Mutating an antibody Fv against a conserved domain protein from Aquificota

The target is a conserved domain protein from Aquificota, or possibly one domain of it: MKVKVSVDQDLCTACALCYDELPEVYEDRGDGIAKVKDDVGGDGAVIEGEIAERAAEISEECPSGALVTEIIEE

The starting antibody Fv, numbered sequentially along each chain: VH: QVQLVQSGAEVVKPGASVKVSCKASGYDDTNYYFHWVRQAPGQGLEWIGSIVYQTGYTNYAQKFQGRATLTVDTSISTAYMELSRLRSDDTAVYYCTRAQARGFYYIEVWGKGTTVTVSS VL: DIVMTQTPLSLSVTPGQPASISCKSSQSLLRFSGYTVLSWYLQKPGQSPQSLIYKASNRYSGVPDRFSGSGSGTDFTLKISRVEAEDVGVYYCGQGRKLPFTFGSGTKVEIK

Co-folded model of the target and the binder:
């Protein structure tokens, strides 16, 4: 599975779900607002495998709808 | 010091709708959630859904999906819960609650509740 | 949905004595980052619920330190080290690990 990940920071309410559950992909940008980690490729990065499946699941649980995932390969 | 002031008790007929308001007062930041929870007479607590104050993004318990509608009016610091196609087992006290962003998963502040009675 | 089971359903406690309430969840409430999404609430007679504990063991501001929460995973306990008259009411546990949020059926605490 390949997933393109990004964060709509205008929608993010700093709930911390994503970087609490998946710190390999997401991090606090410094004020609680989430971002995709630079070493993963930053906003729009393509990730794959089990971590991509977890990112897709976490994005569905985001209470503000800020986590954007696009499945590009099943 | 946030206070949640809810609208008054309602008596409605089966099949009707009800809209409960919840006004937040006191100093507050912009990153928070309203949760709605109800309690039927002599029963426990049941979560209905949540809404992001700033954006209006909603989450609903599946039981209420399609019947409950959560909205906000940020100009008057007020959240609303509308429940449609009411039936007698919707008789309950309806609580609005607040959580901050990092507290979405924890209810911190409870309103006093609004009693909704569904009676023929 | 995650089922929350509280025991006992009621407690009758001599003033000044300890009380203990158990809450069990049908699934783990542990987040990957290591915190547990369990809360405790008290509903005093005729009142709305008030929040006591979050993250299984953290007291909200203004909550007396005679209240303590413990546990992880699926098994949780609320302890009141010395029960006072003002502690009377129904105690609920609640989980926020997964939507919908769900609550235990409550434990009524009264003074004998």

Every structure and binding outcome described here comes from computation, not from experiment.

1. What happens when heavy-chain V52, in CDR-H2, grows into a tyrosine? V52Y is predicted to weaken binding. The valine rests against target S64, whereas the tyrosine design cannot be placed reliably on the target. A large ring may not fit where a compact side chain does, but there are no dependable new contacts to confirm this. The starting design remains the template, the best design so far and the basis for the next mutation.

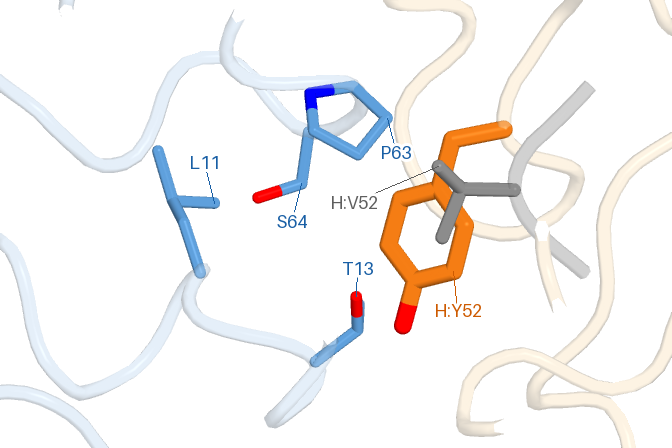
Heavy-chain V52Y, with the old side chain in gray, the new one in orange and target L11, T13, P63 and S64 in blue. Here and below, any dashes link polar atoms that lie close in one sampled model; the discussion ignores those that don't recur across predictions.

2. Does adding a hydroxyl to CDR-H3, through heavy-chain F104Y, make a difference? The modelled interaction gets stronger. Either ring lies against target P63, and the contact changes come elsewhere. Heavy-chain Y105 gains a hydrogen bond to the backbone of target E61, and light-chain S33 gains hydrogen bonds to target E21. Meanwhile, heavy-chain N59 loses its bond to the target P63 backbone, light-chain R31 its salt bridge to target E21, and light-chain F32 its contact with target P23. The hydroxyl may shift how the whole antibody sits. F104Y enters the template.

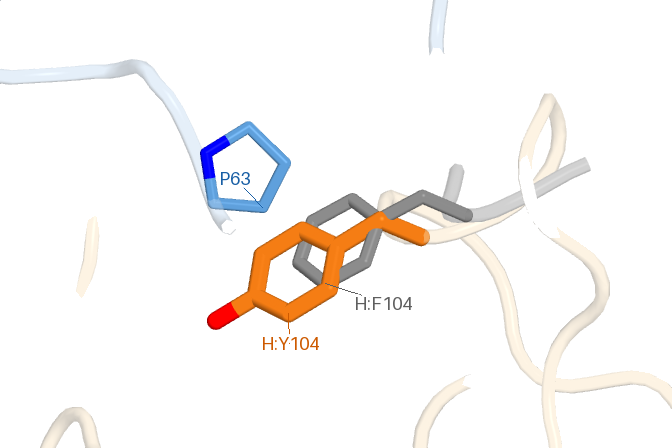
Heavy-chain F104Y beside target P63.

3. What about removing a methyl group from the same loop, with heavy-chain A101G? This is predicted to be very harmful. The alanine only grazes target T13, A14 and C15, yet with glycine no reliable binding arrangement emerges. Such light contacts hardly explain so large an effect. Glycine's flexibility may unsettle CDR-H3, and the template keeps alanine.

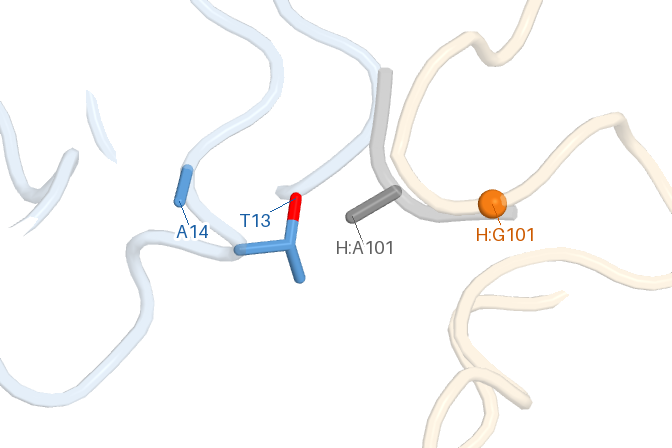
Heavy-chain A101G, laid onto the template's pose, with target T13 and A14.

4. How does the target respond to a positive charge in CDR-L3, introduced by light-chain L99R? The mutation is predicted to strengthen binding. Leucine makes no consistent contact, while arginine lies against target E61 and hydrogen-bonds to the backbone of target E60 and E61. These residues end a helix, where exposed carbonyl oxygens plausibly suit a long, positive hydrogen-bond donor. Light-chain F32 and S33 lose their packing against target E21 and D20, respectively, but the balance is favorable and L99R is carried forward.

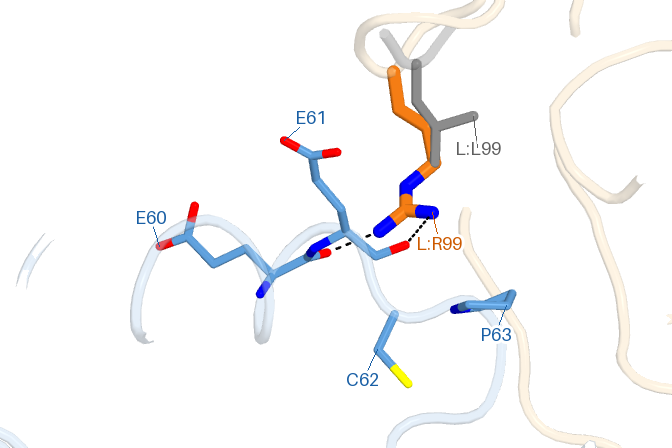
Light-chain L99R with target E60, E61, C62 and P63.

5. Suppose heavy-chain Y104S keeps a hydroxyl but drops the ring: what follows? The modelled interaction gets much weaker. Serine still touches target P63, so the contact partner alone does not explain the result. Aromatic rings stack well against proline, and a small serine probably cannot replace that broad surface. Y104 stays.

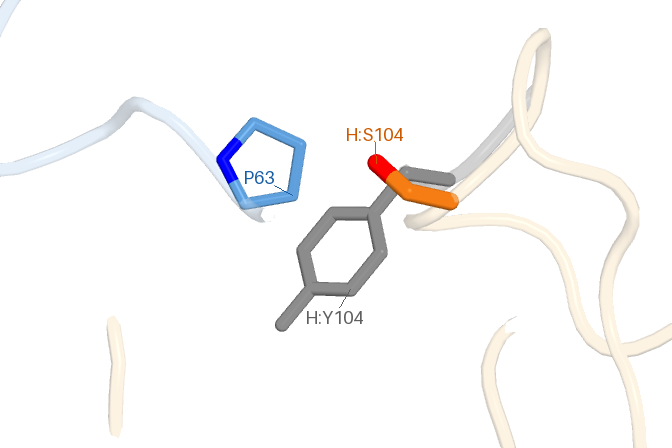
Heavy-chain Y104S beside target P63.

6. What does a new aromatic ring do in CDR-H2, as heavy-chain N59F? It is predicted to weaken binding sharply. In this template the asparagine just brushes target C62 and P63. Phenylalanine presses against P63, and light-chain F32 and S33 recover their packing with target E21 and D20. These gains do not account for the outcome, though a bulky nonpolar ring may sit poorly beside the target's polar backbone. The template keeps N59.

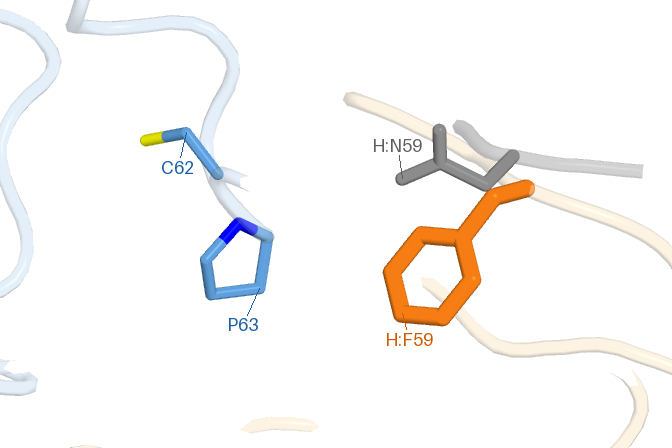
Heavy-chain N59F with target C62 and P63.

7. Can a long, uncharged side chain stand in for the CDR-L3 arginine, as in light-chain R99M? Predicted binding becomes far weaker. Methionine touches target P63 but gives up the hydrogen bonds to the target E60 and E61 backbone. Heavy-chain Y105 also loses its bond to E61, and light-chain R31 leaves target L17 and E61. Salt bridges from light-chain R31 and R97 to target E21, and contact between light-chain F32 and target P23, do not compensate. R99 appears to anchor the antibody at the helix end, and it is retained.

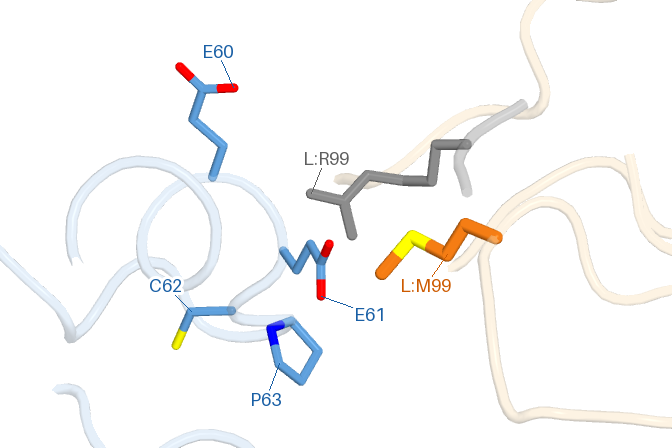
Light-chain R99M with target E60, E61, C62 and P63.

8. What comes of trimming a CDR-H3 tyrosine with heavy-chain Y105A? The mutation is predicted to be harmful. Tyrosine lies against target L17 and hydrogen-bonds to the backbone of target E61, while alanine keeps no regular contact. The position seems to benefit from a side chain that offers both nonpolar surface and a polar tip, so Y105 remains.

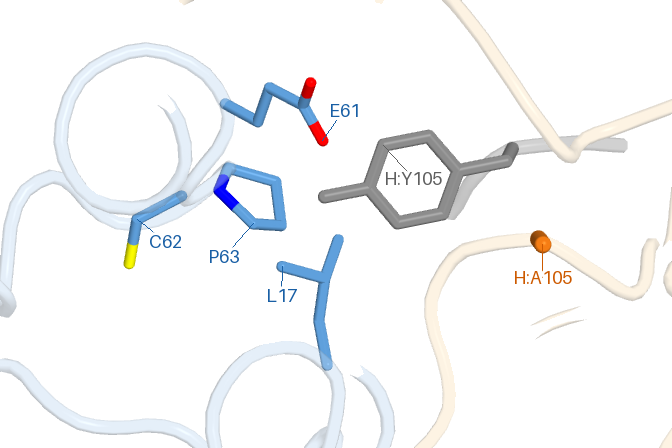
Heavy-chain Y105A with target L17, E61, C62 and P63.

9. How does trading a charge for a large ring in CDR-L1, light-chain R31W, turn out? It is predicted to be helpful. Arginine touches target L17 and E21 and forms a salt bridge with target E61. Tryptophan lies against these same residues and also reaches target E57 and I58. Light-chain F32 gains packing with target E21 and E57, and light-chain Y35 with target L17, although light-chain R97 loses a salt bridge to E61. Covering the leucine, isoleucine and glutamate stems is apparently worth more here than the lost charge pairs. R31W joins the template.

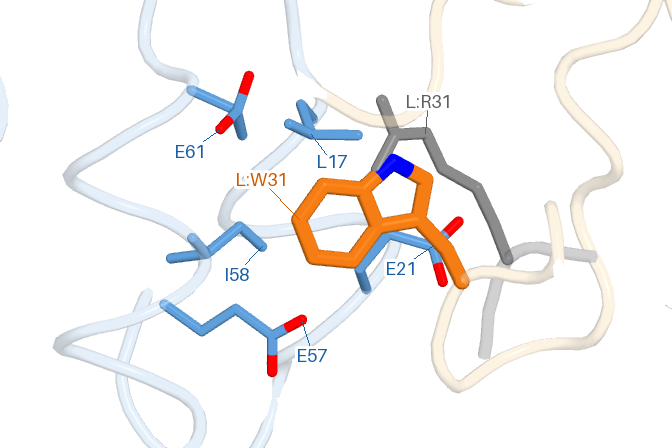
Light-chain R31W with target L17, E21, E57, I58 and E61.

10. Does a negative charge in CDR-H2, from heavy-chain Q54D, matter? The modelled interaction stays about the same. Neither glutamine nor aspartate makes lasting contact with the target, so the charge is probably too far from its acidic residues to be felt. The template is unchanged.

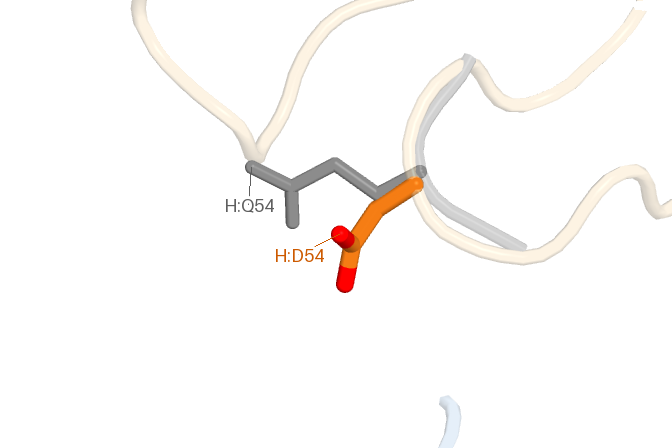
Heavy-chain Q54D, with no target residue close enough to be drawn.

11. And what if heavy-chain I107M replaces a branched side chain in CDR-H3 with a flexible one? This is predicted to be harmless, without bringing a benefit. Neither residue engages the target consistently, and both are hydrophobic and similar in size, which may explain the tolerance. The template keeps I107.

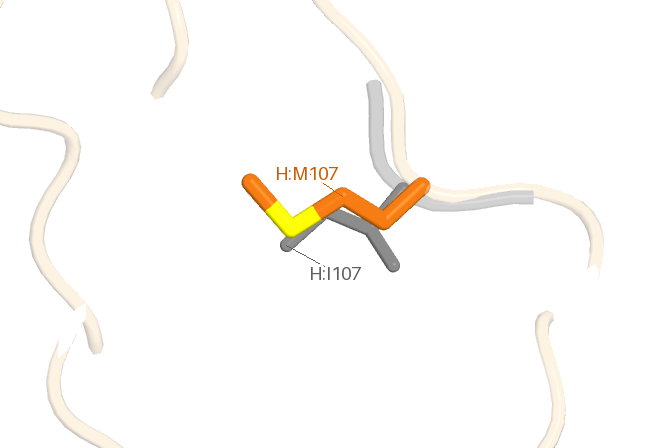
Heavy-chain I107M, with no target residue near enough to show.

12. How does methionine fare in CDR-H2, as heavy-chain N59M? The modelled interaction gets much weaker. In the current template, asparagine again hydrogen-bonds to the backbone of target P63. Methionine makes no stable contact, and light-chain R99 loses a bond to the backbone of target C62. Together with N59F, this suggests that the site prefers a small polar amide to a nonpolar side chain, whether rigid or flexible. N59 stays.

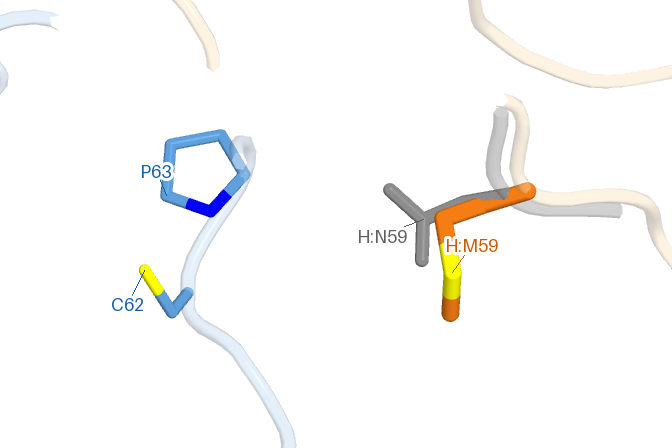
Heavy-chain N59M with target C62 and P63.

13. What does enlarging a CDR-L1 ring through light-chain F32W do? Predicted binding is essentially unchanged. Tryptophan preserves the backbone hydrogen bond to target E21 and the packing with target E21, R54 and I58, while exchanging target E57 for L22. Light-chain W31 also loses E57, and heavy-chain R102 loses target A16. The larger ring seems to redistribute contact without net gain, and it is not adopted.

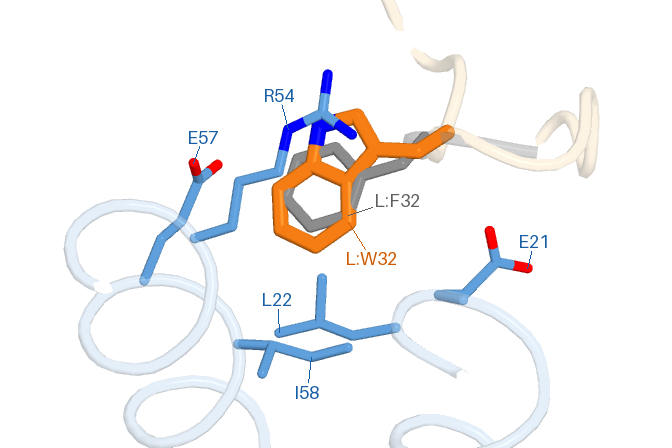
Light-chain F32W with target E21, L22, R54, E57 and I58.

14. What if light-chain R97N puts a shorter, neutral residue in CDR-L3? The mutation is predicted to weaken binding greatly. Arginine forms a salt bridge with target E57, whereas asparagine only skims target E61. Light-chain W31 loses E57 as well, and light-chain Y35 loses target L17 and E21, although light-chain F32 picks up target L22. The arginine's reach and charge probably help to hold CDR-L1 in position too. R97 is kept.

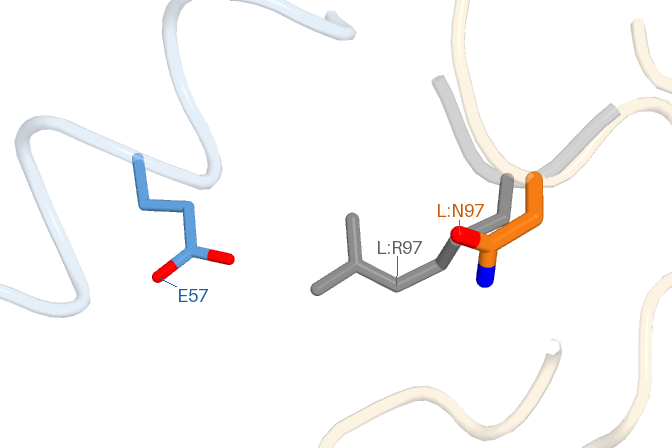
Light-chain R97N beside target E57.

15. Can a flexible hydrophobic side chain do the work of a CDR-H3 ring, as in heavy-chain Y104M? This is predicted to be very harmful. Methionine retains the tyrosine's contact with target P63 and adds target C15 and L17, while light-chain R99 loses its bond to the target C62 backbone. Touching more residues need not mean fitting better. Since phenylalanine and serine also trail tyrosine, the ring and hydroxyl probably matter in combination. Y104 remains in the template.

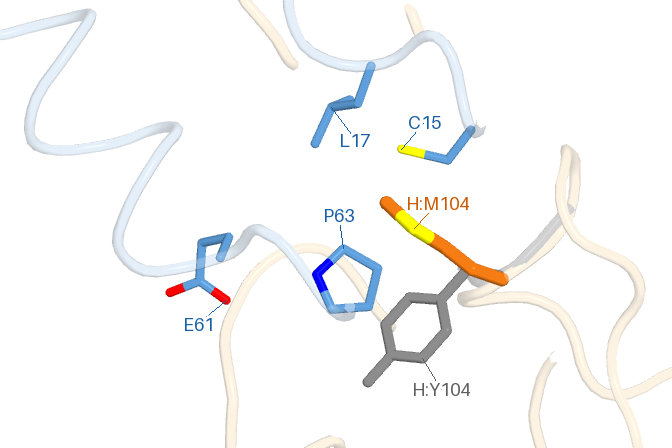
Heavy-chain Y104M with target C15, L17, E61 and P63.

16. What is the effect of swapping a CDR-L1 ring for a charge, with light-chain Y35K? The modelled interaction is about as strong as before. Tyrosine rests against target L17 and E21, while lysine forms salt bridges with target D20 and E21, and heavy-chain R102 loses contact with target A16. Charge pairing seems roughly to repay the lost packing. The template keeps Y35.

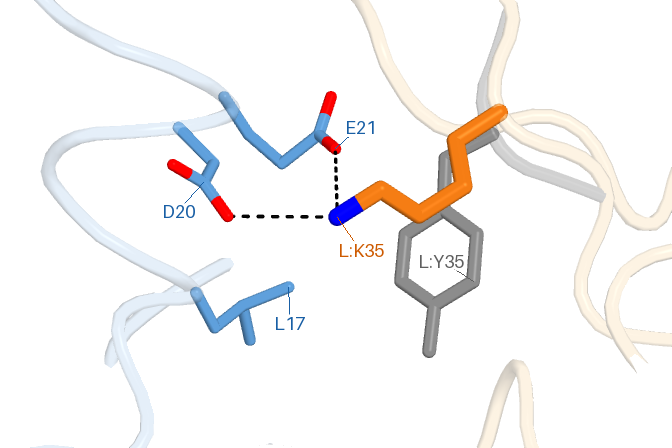
Light-chain Y35K with target L17, D20 and E21.

The best design overall carries heavy-chain F104Y with light-chain L99R and R31W. Its interface is modelled with confidence, and it is predicted to bind far more strongly than the starting design: VH: QVQLVQSGAEVVKPGASVKVSCKASGYDDTNYYFHWVRQAPGQGLEWIGSIVYQTGYTNYAQKFQGRATLTVDTSISTAYMELSRLRSDDTAVYYCTRAQARGYYYIEVWGKGTTVTVSS VL: DIVMTQTPLSLSVTPGQPASISCKSSQSLLWFSGYTVLSWYLQKPGQSPQSLIYKASNRYSGVPDRFSGSGSGTDFTLKISRVEAEDVGVYYCGQGRKRPFTFGSGTKVEIK

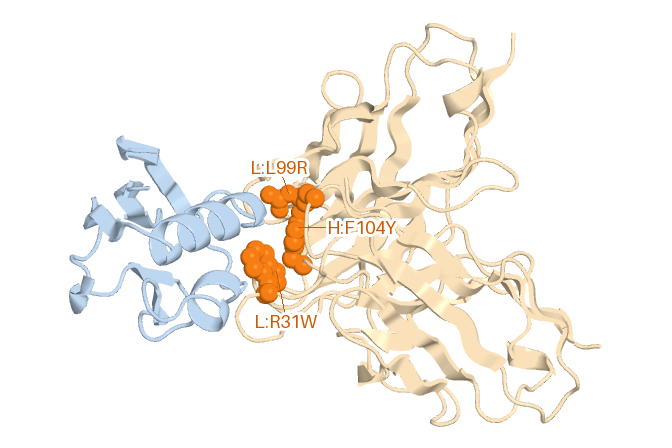
The final complex, with the target in pale blue, the antibody in pale orange and the side chains that differ from the start as orange spheres.

So what does this target want from a binder? Around the target loop from C62 to G65, the predictions favor aromatic surface combined with hydrogen bonds to the backbone. Heavy-chain Y33, Y57 and Y104 gather around target P63, and heavy-chain N59 bonds to its backbone. At the adjoining helix end, they favor donors with reach: light-chain R99 and heavy-chain Y105 both engage the backbone of target E61.

Across the target helices, the predictions favor a large ring, light-chain W31, over target L17 and I58, with a long positive side chain, light-chain R97, pairing with target E57. There is more freedom at light-chain position 32, which accepts phenylalanine or tryptophan, and at light-chain position 35, which accepts tyrosine or lysine. Heavy-chain positions 54 and 107 tolerate the mutations tried.

The predictions argue against a bulky ring at heavy-chain 52, nonpolar replacements for heavy-chain N59, glycine at heavy-chain 101, and giving up heavy-chain Y104 or Y105 or light-chain R97 or R99. Although this face of the target is acidic, they favor positive charge selectively, where it meets backbone carbonyls or an accessible glutamate, and aromatic rings where proline, leucine and isoleucine lie exposed.